# A nanobody against an ArsR-family regulator

Our target is a DNA-binding transcriptional regulator of the ArsR family, from Asanoa.

Target sequence: MTTMPQPSREQLDISRVLEALSNPIRQRVVAQLAATTDFRFTCGELLPDLPKSTATHHWRMLRDSGVVGVQRNGREFRAALRRDDLDARFPGLLDAVLTAVVPAHTELS

Starting nanobody, numbered sequentially rather than by an antibody scheme: EVQLVESGGGLVQAGESLRLSCAASGSTSNILAMGWYRQPPGKQREGVAAILVYGGTSYAESVKGRFAISKANAKNTVYLQMNSLRPEDTAVYYCKVGKVYGSYWGQGTQVTVSS

This is the structural model for those sequences.
């Protein structure tokens, strides 16, 4: 299992993180990752039903910003939220975003 | 303050099937993930399967191809279909639901698979 290239905690940049979190599709991915603890979903499981180039763009934004880490295992790519790193560098930022977007992106009916 | 009610556990022979159900009630509008975990005798609790409200499913390697997780959103219910059961599947099975800020566990249901 190999971690895909990502910025270190010290390299996290507020402008790139805010850009990654500015889009509703990426917000939904982040909220779902925040709600899971013991499972690593594949990138396809987290963001289904999009054209490949569009999905690739969103994963690049999330990975390159350091919001999400991606681990490769064979042909599978699995994502996890880098919560500890984000909270260490930008205390309160992730929580504020998640609080603002969760009611808009979650429904169990 | 989500309440979870599990059902469907029991004693079965190896090779048989069981279907577990977990009904969620209370503050269910913010649930983003639902799943099943199990604790085998003398071992730590481990993940079995999970389903995302807006996404797909994930399985532990040991159950892929034998177990299937599904949901009925209108009933706030998650299911685990367990086929081709083996003695090593014997465990207390727990339902879990996840929100951004917390998770909730069922009380567990015993599944026992005899050889």
């Amino acid at each position: 299992m190999t971690t895909m290239p990502q910025p270190s905690r010290e390299q996290l940049d507020i402008s790139r993180v805010l850009e990654a979190l500015s889009n509703p599709i990426r917000q939904r991915v982040v909220a779902q990752l925040a709600a899971t603890t013991d499972f690593r979903f594949t990138c396809g499981e987290l963001l289904p039903d999009l054209p490949k180039s569009t999905a690739t763009h969103h994963w690049r934004m999330l990975r390159d910003s350091g919001v999400v880490g991606v681990q490769r295992n064979g042909r599978e790519f699995r994502a996890a939220l880098r919560r500890d790193d984000l909270d260490a560098r930008f205390p309160g930022l992730l929580d504020a975003v998640l609080t603002a977007v969760v009611p808009a992106h979650t429904e169990l009916s | 303050e989500v309440q979870l009610v599990e059902s469907g556990g029991g004693l079965v022979q190896a090779g048989e099937s069981l279907r577990l159900s977990c009904a969620a009630s209370g503050s269910t509008s913010n649930i983003l993930a639902m799943g099943w975990y199990r604790q085998p005798p003398g071992k730590q609790r481990e993940g079995v399967a999970a389903i995302l409200v807006y996404g797909g499913t994930s399985y532990a390697e040991s159950v892929k191809g034998r177990f299937a997780i599904s949901k009925a959103n209108a009933k706030n219910t998650v299911y685990l279909q367990m086929n081709s059961l083996r003695p090593e599947d014997t465990a207390v099975y727990y339902c879990k639901v996840g929100k951004v800020y917390g998770s909730y566990w069922g009380q567990g249901t015993q599944v026992t698979v005899s050889s």

Every structure and outcome here is a model's prediction, and none has been checked by experiment.

## CDR2 and the target's Phe39–Phe41 loop

We begin with two mutations in the binder, Ser29→Lys in CDR1 and Ser58→Lys in CDR2, and the variant ranks about level with the start. Ser58 rests against the target's Phe41. Lysine also reaches Phe39, hydrogen-bonds to the Arg40 backbone and forms a salt bridge with Glu45, but it brings positive charge near Arg78. Meanwhile, binder position 29 loses its backbone hydrogen bond to the target's Thr106. Gains and losses may cancel, and the start remains our working design.

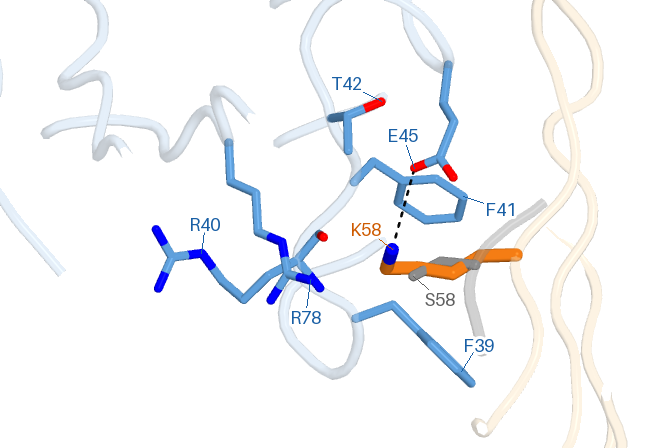
Ser58→Lys beside Phe39, Arg40, Phe41, Glu45 and Arg78, with the old side chain gray, the new one orange and the target's residues blue. Only one of the repeated predictions is pictured each time, with dashes for its possible hydrogen bonds; a bond that most other predictions lack is treated as absent in the text.

Trial 2 pairs Ala50→Thr with Ser58→Arg, both in CDR2, and ranks worse. Thr50 adds the target's Phe41 to alanine's contact with Phe39. Arg58 behaves much as lysine did, pairing with the target's Glu45 while lying close to Arg78. Repulsion or crowding could outweigh the new contacts, but we can't separate the two mutations.

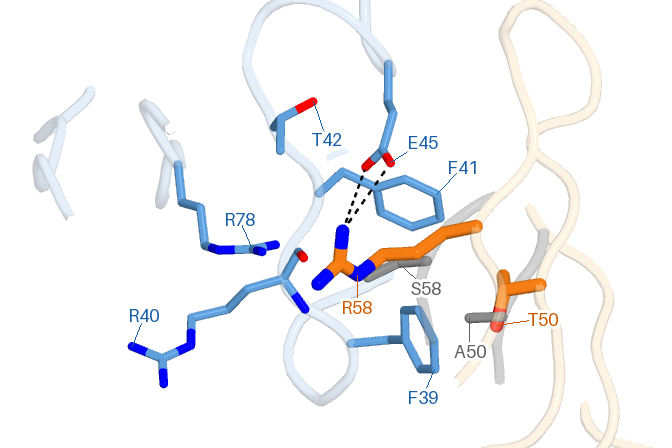
Ser58→Arg and Ala50→Thr with the target's Phe39, Arg40, Phe41, Glu45 and Arg78.

With Asn30→Asp in CDR1 and Leu52→Gly in CDR2, computed binding goes down. Leu52 nestles against the target's Gln32, Phe41 and Leu46, and glycine has no side chain to fill that space. Asp30 also gives up asparagine's contact with the target's Val102 and its hydrogen bond to Thr106. Either loss could matter, and we keep the starting design.

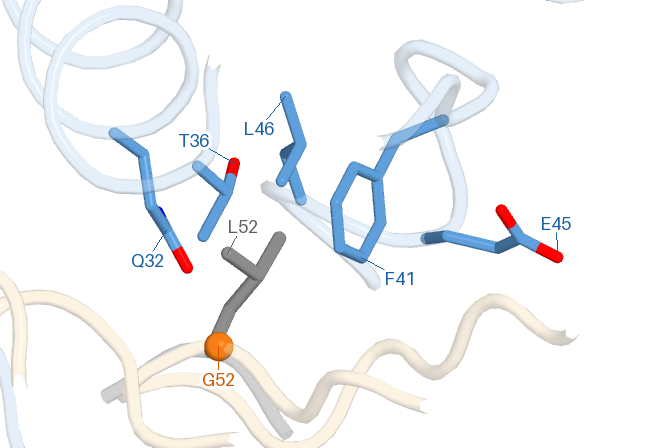
Leu52→Gly among the target's Gln32, Phe41, Glu45 and Leu46.

## Around the target's Gln32

Trial 4 makes Leu32→Tyr in CDR1 and Tyr54→Thr in CDR2, and it scores above the start. The binder's Tyr32 lies against the target's Ala31 and Gln32, where leucine met Ala31, Ala35 and Thr106. Thr54 abandons tyrosine's hydrogen bonds to the backbone of the target's His105 and Thr106. Instead it touches Pro48 and makes new hydrogen bonds to Gln32 and the Glu45 backbone. The binder seems to profit from gripping the helix around Gln32 rather than the target's tail, though the credit belongs to the pair. This becomes the working design.

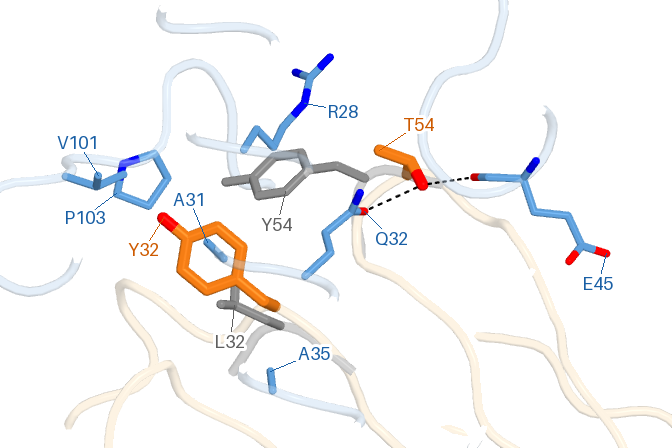
Tyr54→Thr and Leu32→Tyr with the target's Arg28, Ala31, Gln32, Ala35 and Glu45.

Next come Tyr32→Ile and Ala50→Ile, and the result ranks lower. Ile32 trades contact with the target's Gln32 for Ala35, while Ile50 spreads from Phe39 onto Thr36 and Phe41. Nearby, the binder's Val53 loses touch with Gln32, and Thr54 loses its bond to Glu45. The branched side chains may be nudging CDR2 out of place.

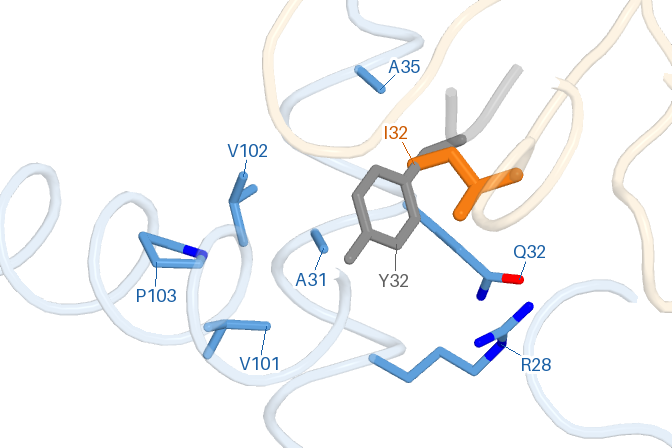
Tyr32→Ile facing the target's Arg28, Ala31, Gln32 and Ala35.

Thr54→Ile with Gly56→Ala, both in CDR2, is expected to give a weaker binder. Isoleucine keeps the backbone hydrogen bond to the target's Gln32, but it has no hydroxyl, and threonine's other bonds to Gln32 and Glu45 disappear. Ala56 presses on the target's Phe41 and Glu45, which glycine only brushed. The lost polar contacts are a plausible cause, although the added methyl may contribute.

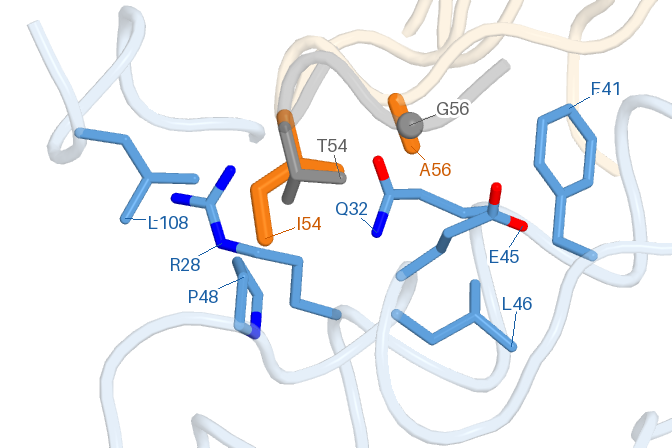
Thr54→Ile and Gly56→Ala near the target's Arg28, Gln32, Phe41, Glu45 and Leu46.

## The flanks of CDR1 and CDR2

Trial 7, Thr28→Ala in CDR1 with Thr57→Val in CDR2, leaves computed binding essentially unchanged. Binder position 28 has no lasting contact with the target in either form, and position 57 only grazes its Phe41 and Glu45. Neither hydroxyl appears to be doing much, and the working design stays.

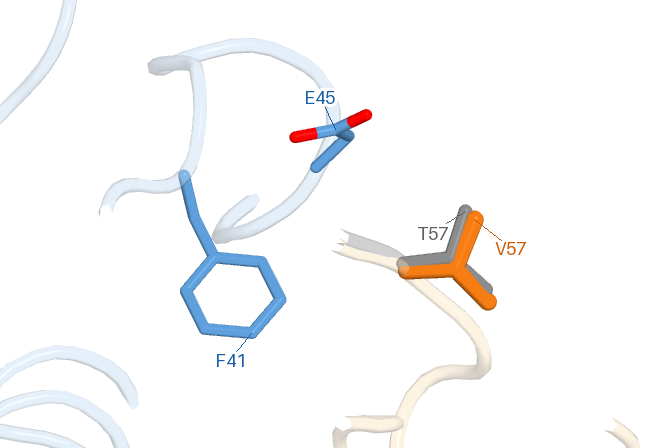
Thr57→Val next to the target's Phe41 and Glu45.

Asn30→Leu together with Ala50→Met also ranks about the same. Leu30 settles against the target's Val102 and Pro103, which asparagine was only skimming, and Met50 covers Phe41 as well as Phe39. But the binder's Ala33 and Val53 lose their contacts with the target's Thr36 and Gln32. The extra hydrophobic contact brings no net gain, and we carry neither mutation forward.

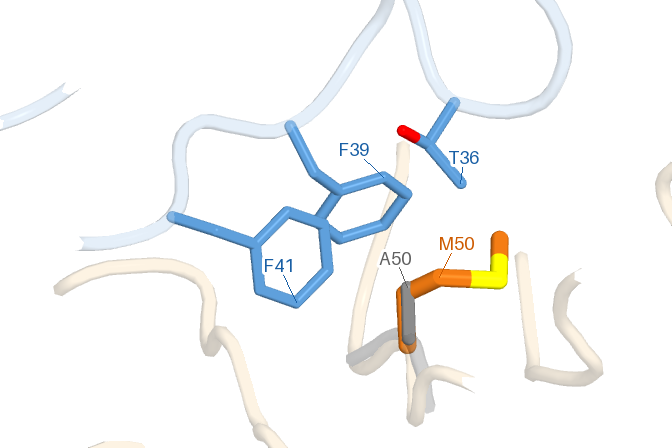
Ala50→Met with the target's Thr36, Phe39 and Phe41.

For Asn30→Ser with Ser58→Arg, the score falls far below the working design's. Asn30 was a marginal contact, but Ser58 by now touches the target's Phe39 and Phe41 and hydrogen-bonds to the Arg40 backbone. The variant can't be placed reliably, so we have no new contacts to read. Arg58 has appeared in two lower-ranked variants, which makes it a suspect, though it is never tested alone.

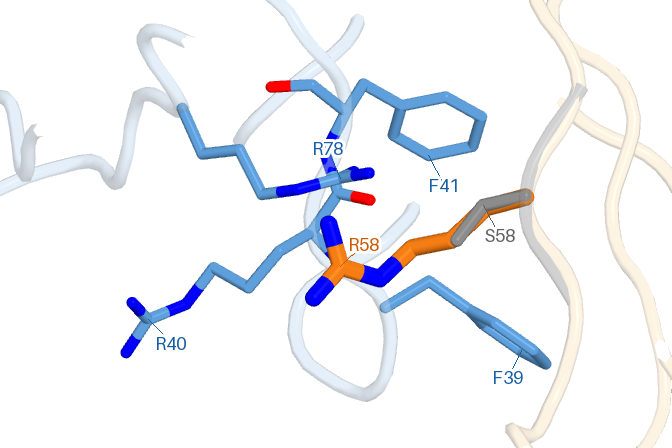
Ser58→Arg, laid onto the earlier design's pose, with the target's Phe39, Arg40, Phe41 and Arg78.

## CDR3 and the neighbouring loops

Trial 10 combines Tyr32→Phe with Gly98→Tyr in CDR3, and ranks worse. Phe32 keeps the target's Gln32 but lets go of Ala31. Tyr98 lies across the target's Ala35, Thr36 and Phe39, where glycine hardly made contact. As in trial 5, the binder's Ala33, Val53 and Thr54 all lose interactions, so the new ring may be wedging the surfaces apart.

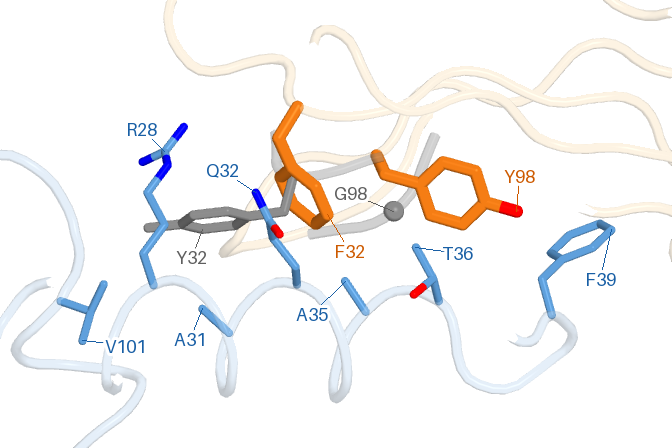
Tyr32→Phe and Gly98→Tyr with the target's Ala31, Gln32, Ala35, Thr36 and Phe39.

Now take Val100→Ile and Tyr101→Leu, both in CDR3. Computed binding drops sharply. In the working design, Val100 sits against the target's Ala31 and Leu98, and Tyr101 hydrogen-bonds to Thr99 and the Asp95 backbone. The variant docks differently, with Ile100 on the target's Arg28, Val29 and Leu46, and Leu101 on Ile25, Leu47 and Leu50. A greasier loop tip may simply prefer another patch.

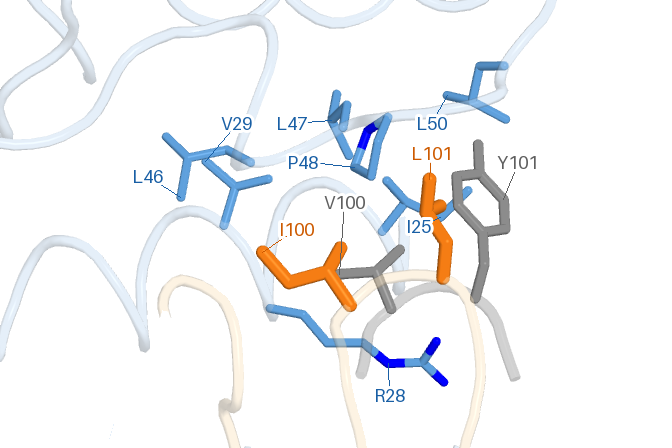
Tyr101→Leu and Val100→Ile, with the old binder laid onto the new pose, near the target's Ile25, Arg28, Val29, Leu46, Leu47 and Leu50.

Trial 12 brings Thr28→Ile in CDR1 and Val53→Asn in CDR2, and it ranks higher. Val53 merely leaned on the target's Gln32, whereas asparagine hydrogen-bonds to it, amide to amide. The binder's Thr54 loses its bond to the target's Glu45, but the Thr57 backbone picks one up, and Tyr101 gains a bond to the Asp95 side chain. Ile28 stays clear of the target, so Asn53 is the likelier contributor, though it isn't isolated. Both mutations enter the working design.

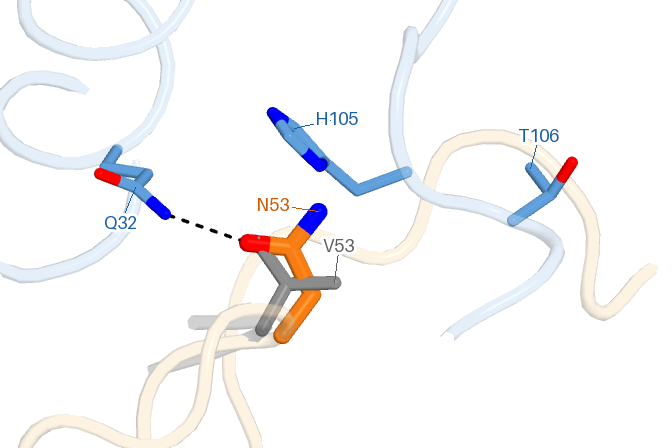
Val53→Asn with the target's Gln32, His105 and Thr106.

On this new background, Val100→Ile and Tyr101→Leu are tried again, and the variant ranks far lower. Tyr101's hydrogen bonds to the target's Asp95 vanish, and the loop tip moves to the same patch around Ile25, Val29 and Leu47. Evidently the changes in CDR1 and CDR2 can't hold the modelled pose against this pair.

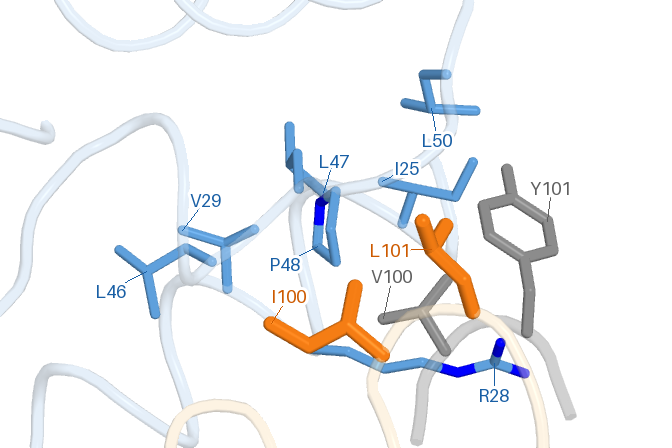
Tyr101→Leu and Val100→Ile, the old binder again laid onto the new pose, beside the target's Ile25, Val29, Leu46, Leu47 and Leu50.

## The CDR2 turn

Asn53→Pro with Thr57→Pro is expected to be a much weaker binder, and no dependable docking emerges. Asn53 was hydrogen-bonded to the target's Gln32, and the Thr57 backbone to Glu45. Proline has neither a polar side chain nor a backbone NH, and it restricts the chain's shape, so two of them could well distort this turn.

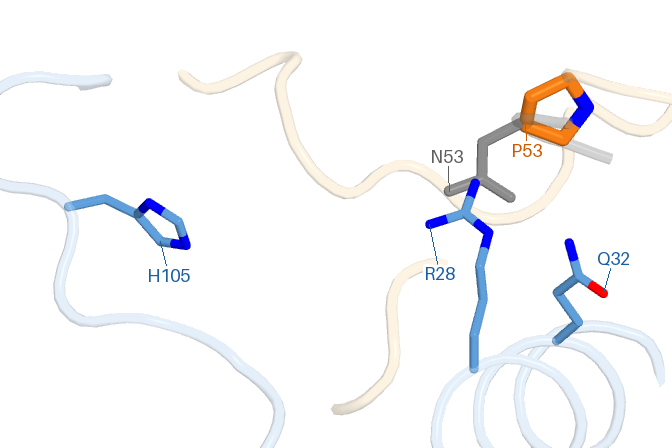
Asn53→Pro near the target's Arg28, Gln32 and His105.

Trial 15, Ala50→Met with Gly56→His, scores far below the working design. Met50 again adds the target's Phe41, and His56 pushes onto Phe41 and Glu45. The binder shifts: Leu52 loses the target's Leu46, and Thr57 and Ser58 lose their hydrogen bonds to Glu45 and Arg40. Since Met50 was tolerated in trial 8, suspicion falls on histidine, in a spot that may only have room for glycine.

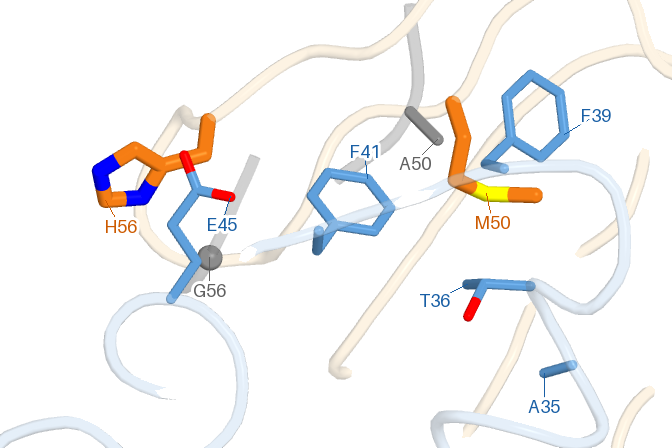
Ala50→Met and Gly56→His with the target's Thr36, Phe39, Phe41 and Glu45.

## Binder position 32 and the other loops

When Tyr32→Phe is paired with Tyr101→Leu, the design ranks much worse. Tyr32 had been touching the target's Ala31, Gln32 and Pro103, and Tyr101 had been bonding to Asp95. The prediction settles on no convincing arrangement, so new contacts can't tell us why. We can say that Leu101 has now accompanied a large drop even with Val100 left intact.

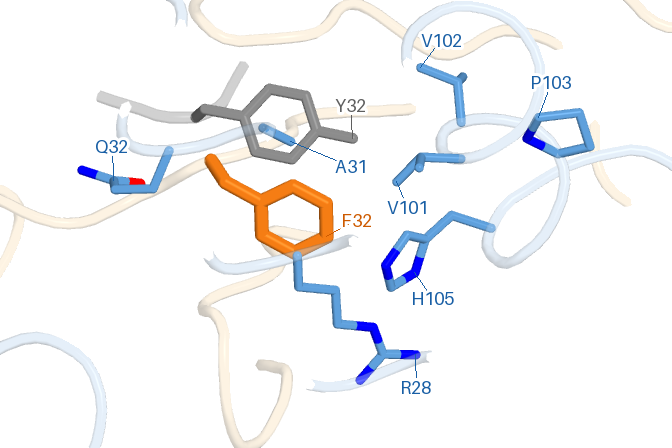
Tyr32→Phe with the target's Arg28, Ala31, Gln32 and Pro103.

Tyr32→Trp with Leu52→Arg sends computed binding far down, again leaving the binder's position uncertain. Tryptophan needs more room than tyrosine against the target's helix. Arginine puts a charge where leucine met the target's Gln32 and the hydrophobic Phe41 and Leu46. Either could be disruptive, and the working design stands.

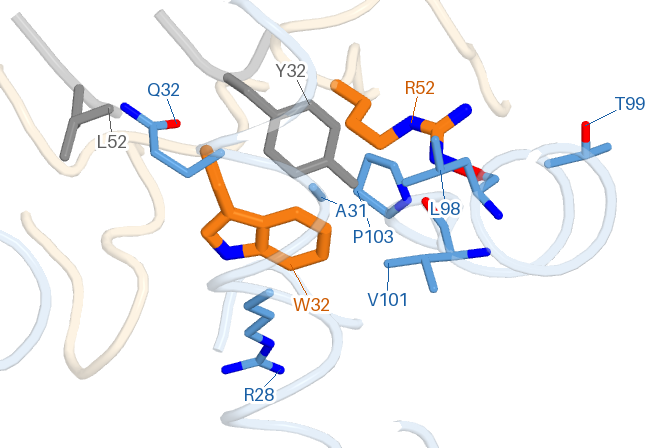
Tyr32→Trp and Leu52→Arg, shown with the target's Arg28, Ala31, Gln32, Leu98 and Pro103.

Trial 18 tests Tyr32→Phe with Tyr101→Gln, and it scores about even with the working design, which we keep. Phe32 retains tyrosine's partners and adds the target's Arg28, Val101 and Val102. Gln101 makes only glancing contact with the target's Asp95 and Thr99, so tyrosine's hydrogen bonds there can be spared, perhaps because Phe32 compensates. Now compare trial 16, which differs only in having leucine at binder position 101. With Phe32 present, polar glutamine is tolerated where leucine is not.

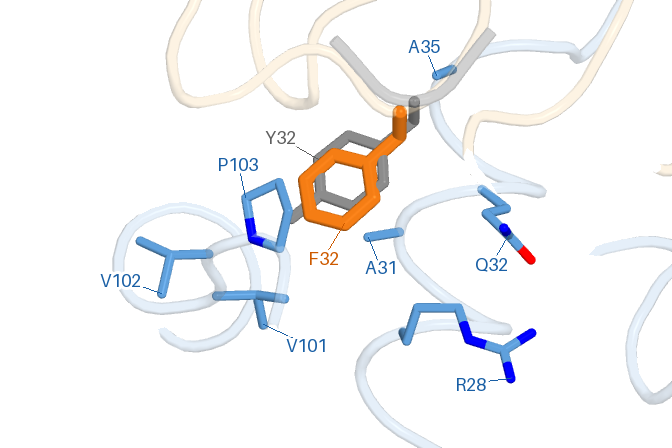
Tyr32→Phe among the target's Arg28, Ala31, Gln32, Val101, Val102 and Pro103.

## The interface as a whole

The best design is the one from trial 12, carrying Thr28→Ile, Leu32→Tyr, Val53→Asn and Tyr54→Thr. It ranks far better than the start, and its interface is predicted with confidence.

Final sequence: EVQLVESGGGLVQAGESLRLSCAASGSISNIYAMGWYRQPPGKQREGVAAILNTGGTSYAESVKGRFAISKANAKNTVYLQMNSLRPEDTAVYYCKVGKVYGSYWGQGTQVTVSS

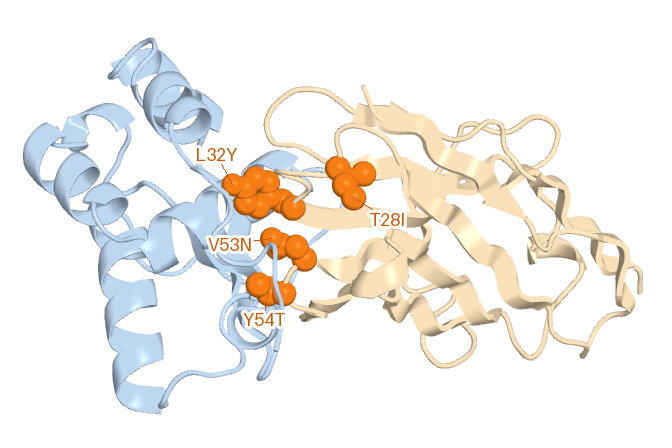
The final complex, with the target pale blue, the binder pale orange and the side chains that differ from the start as orange spheres.

So what does this target want? The predictions favor a binder built around the target's Gln32, with small hydrogen-bonding side chains at binder positions 53 and 54 and a tyrosine, or possibly phenylalanine, at 32. They favor keeping the hydrophobic Leu52 against the target's Phe41 and Leu46. Around it, the binder does well to stay compact, with Ala50, Gly56 and Ser58, and a Thr57 backbone free to bond with the target's Glu45.

In CDR3, the favored arrangement has Val100 against the target's Ala31 and Leu98, and a residue with a polar group at 101, such as the tyrosine that bonds to Asp95. The binder's Tyr37 and Lys96 also engage the target's Asp38, by a hydrogen bond and a salt bridge, though neither is varied here.

The clearest thing to avoid is leucine at binder position 101. On the evidence of paired mutations, the predictions also disfavor prolines in the CDR2 turn, bulk at 56 or 98, glycine or arginine at 52, and arginine at 58, close to the target's Arg78.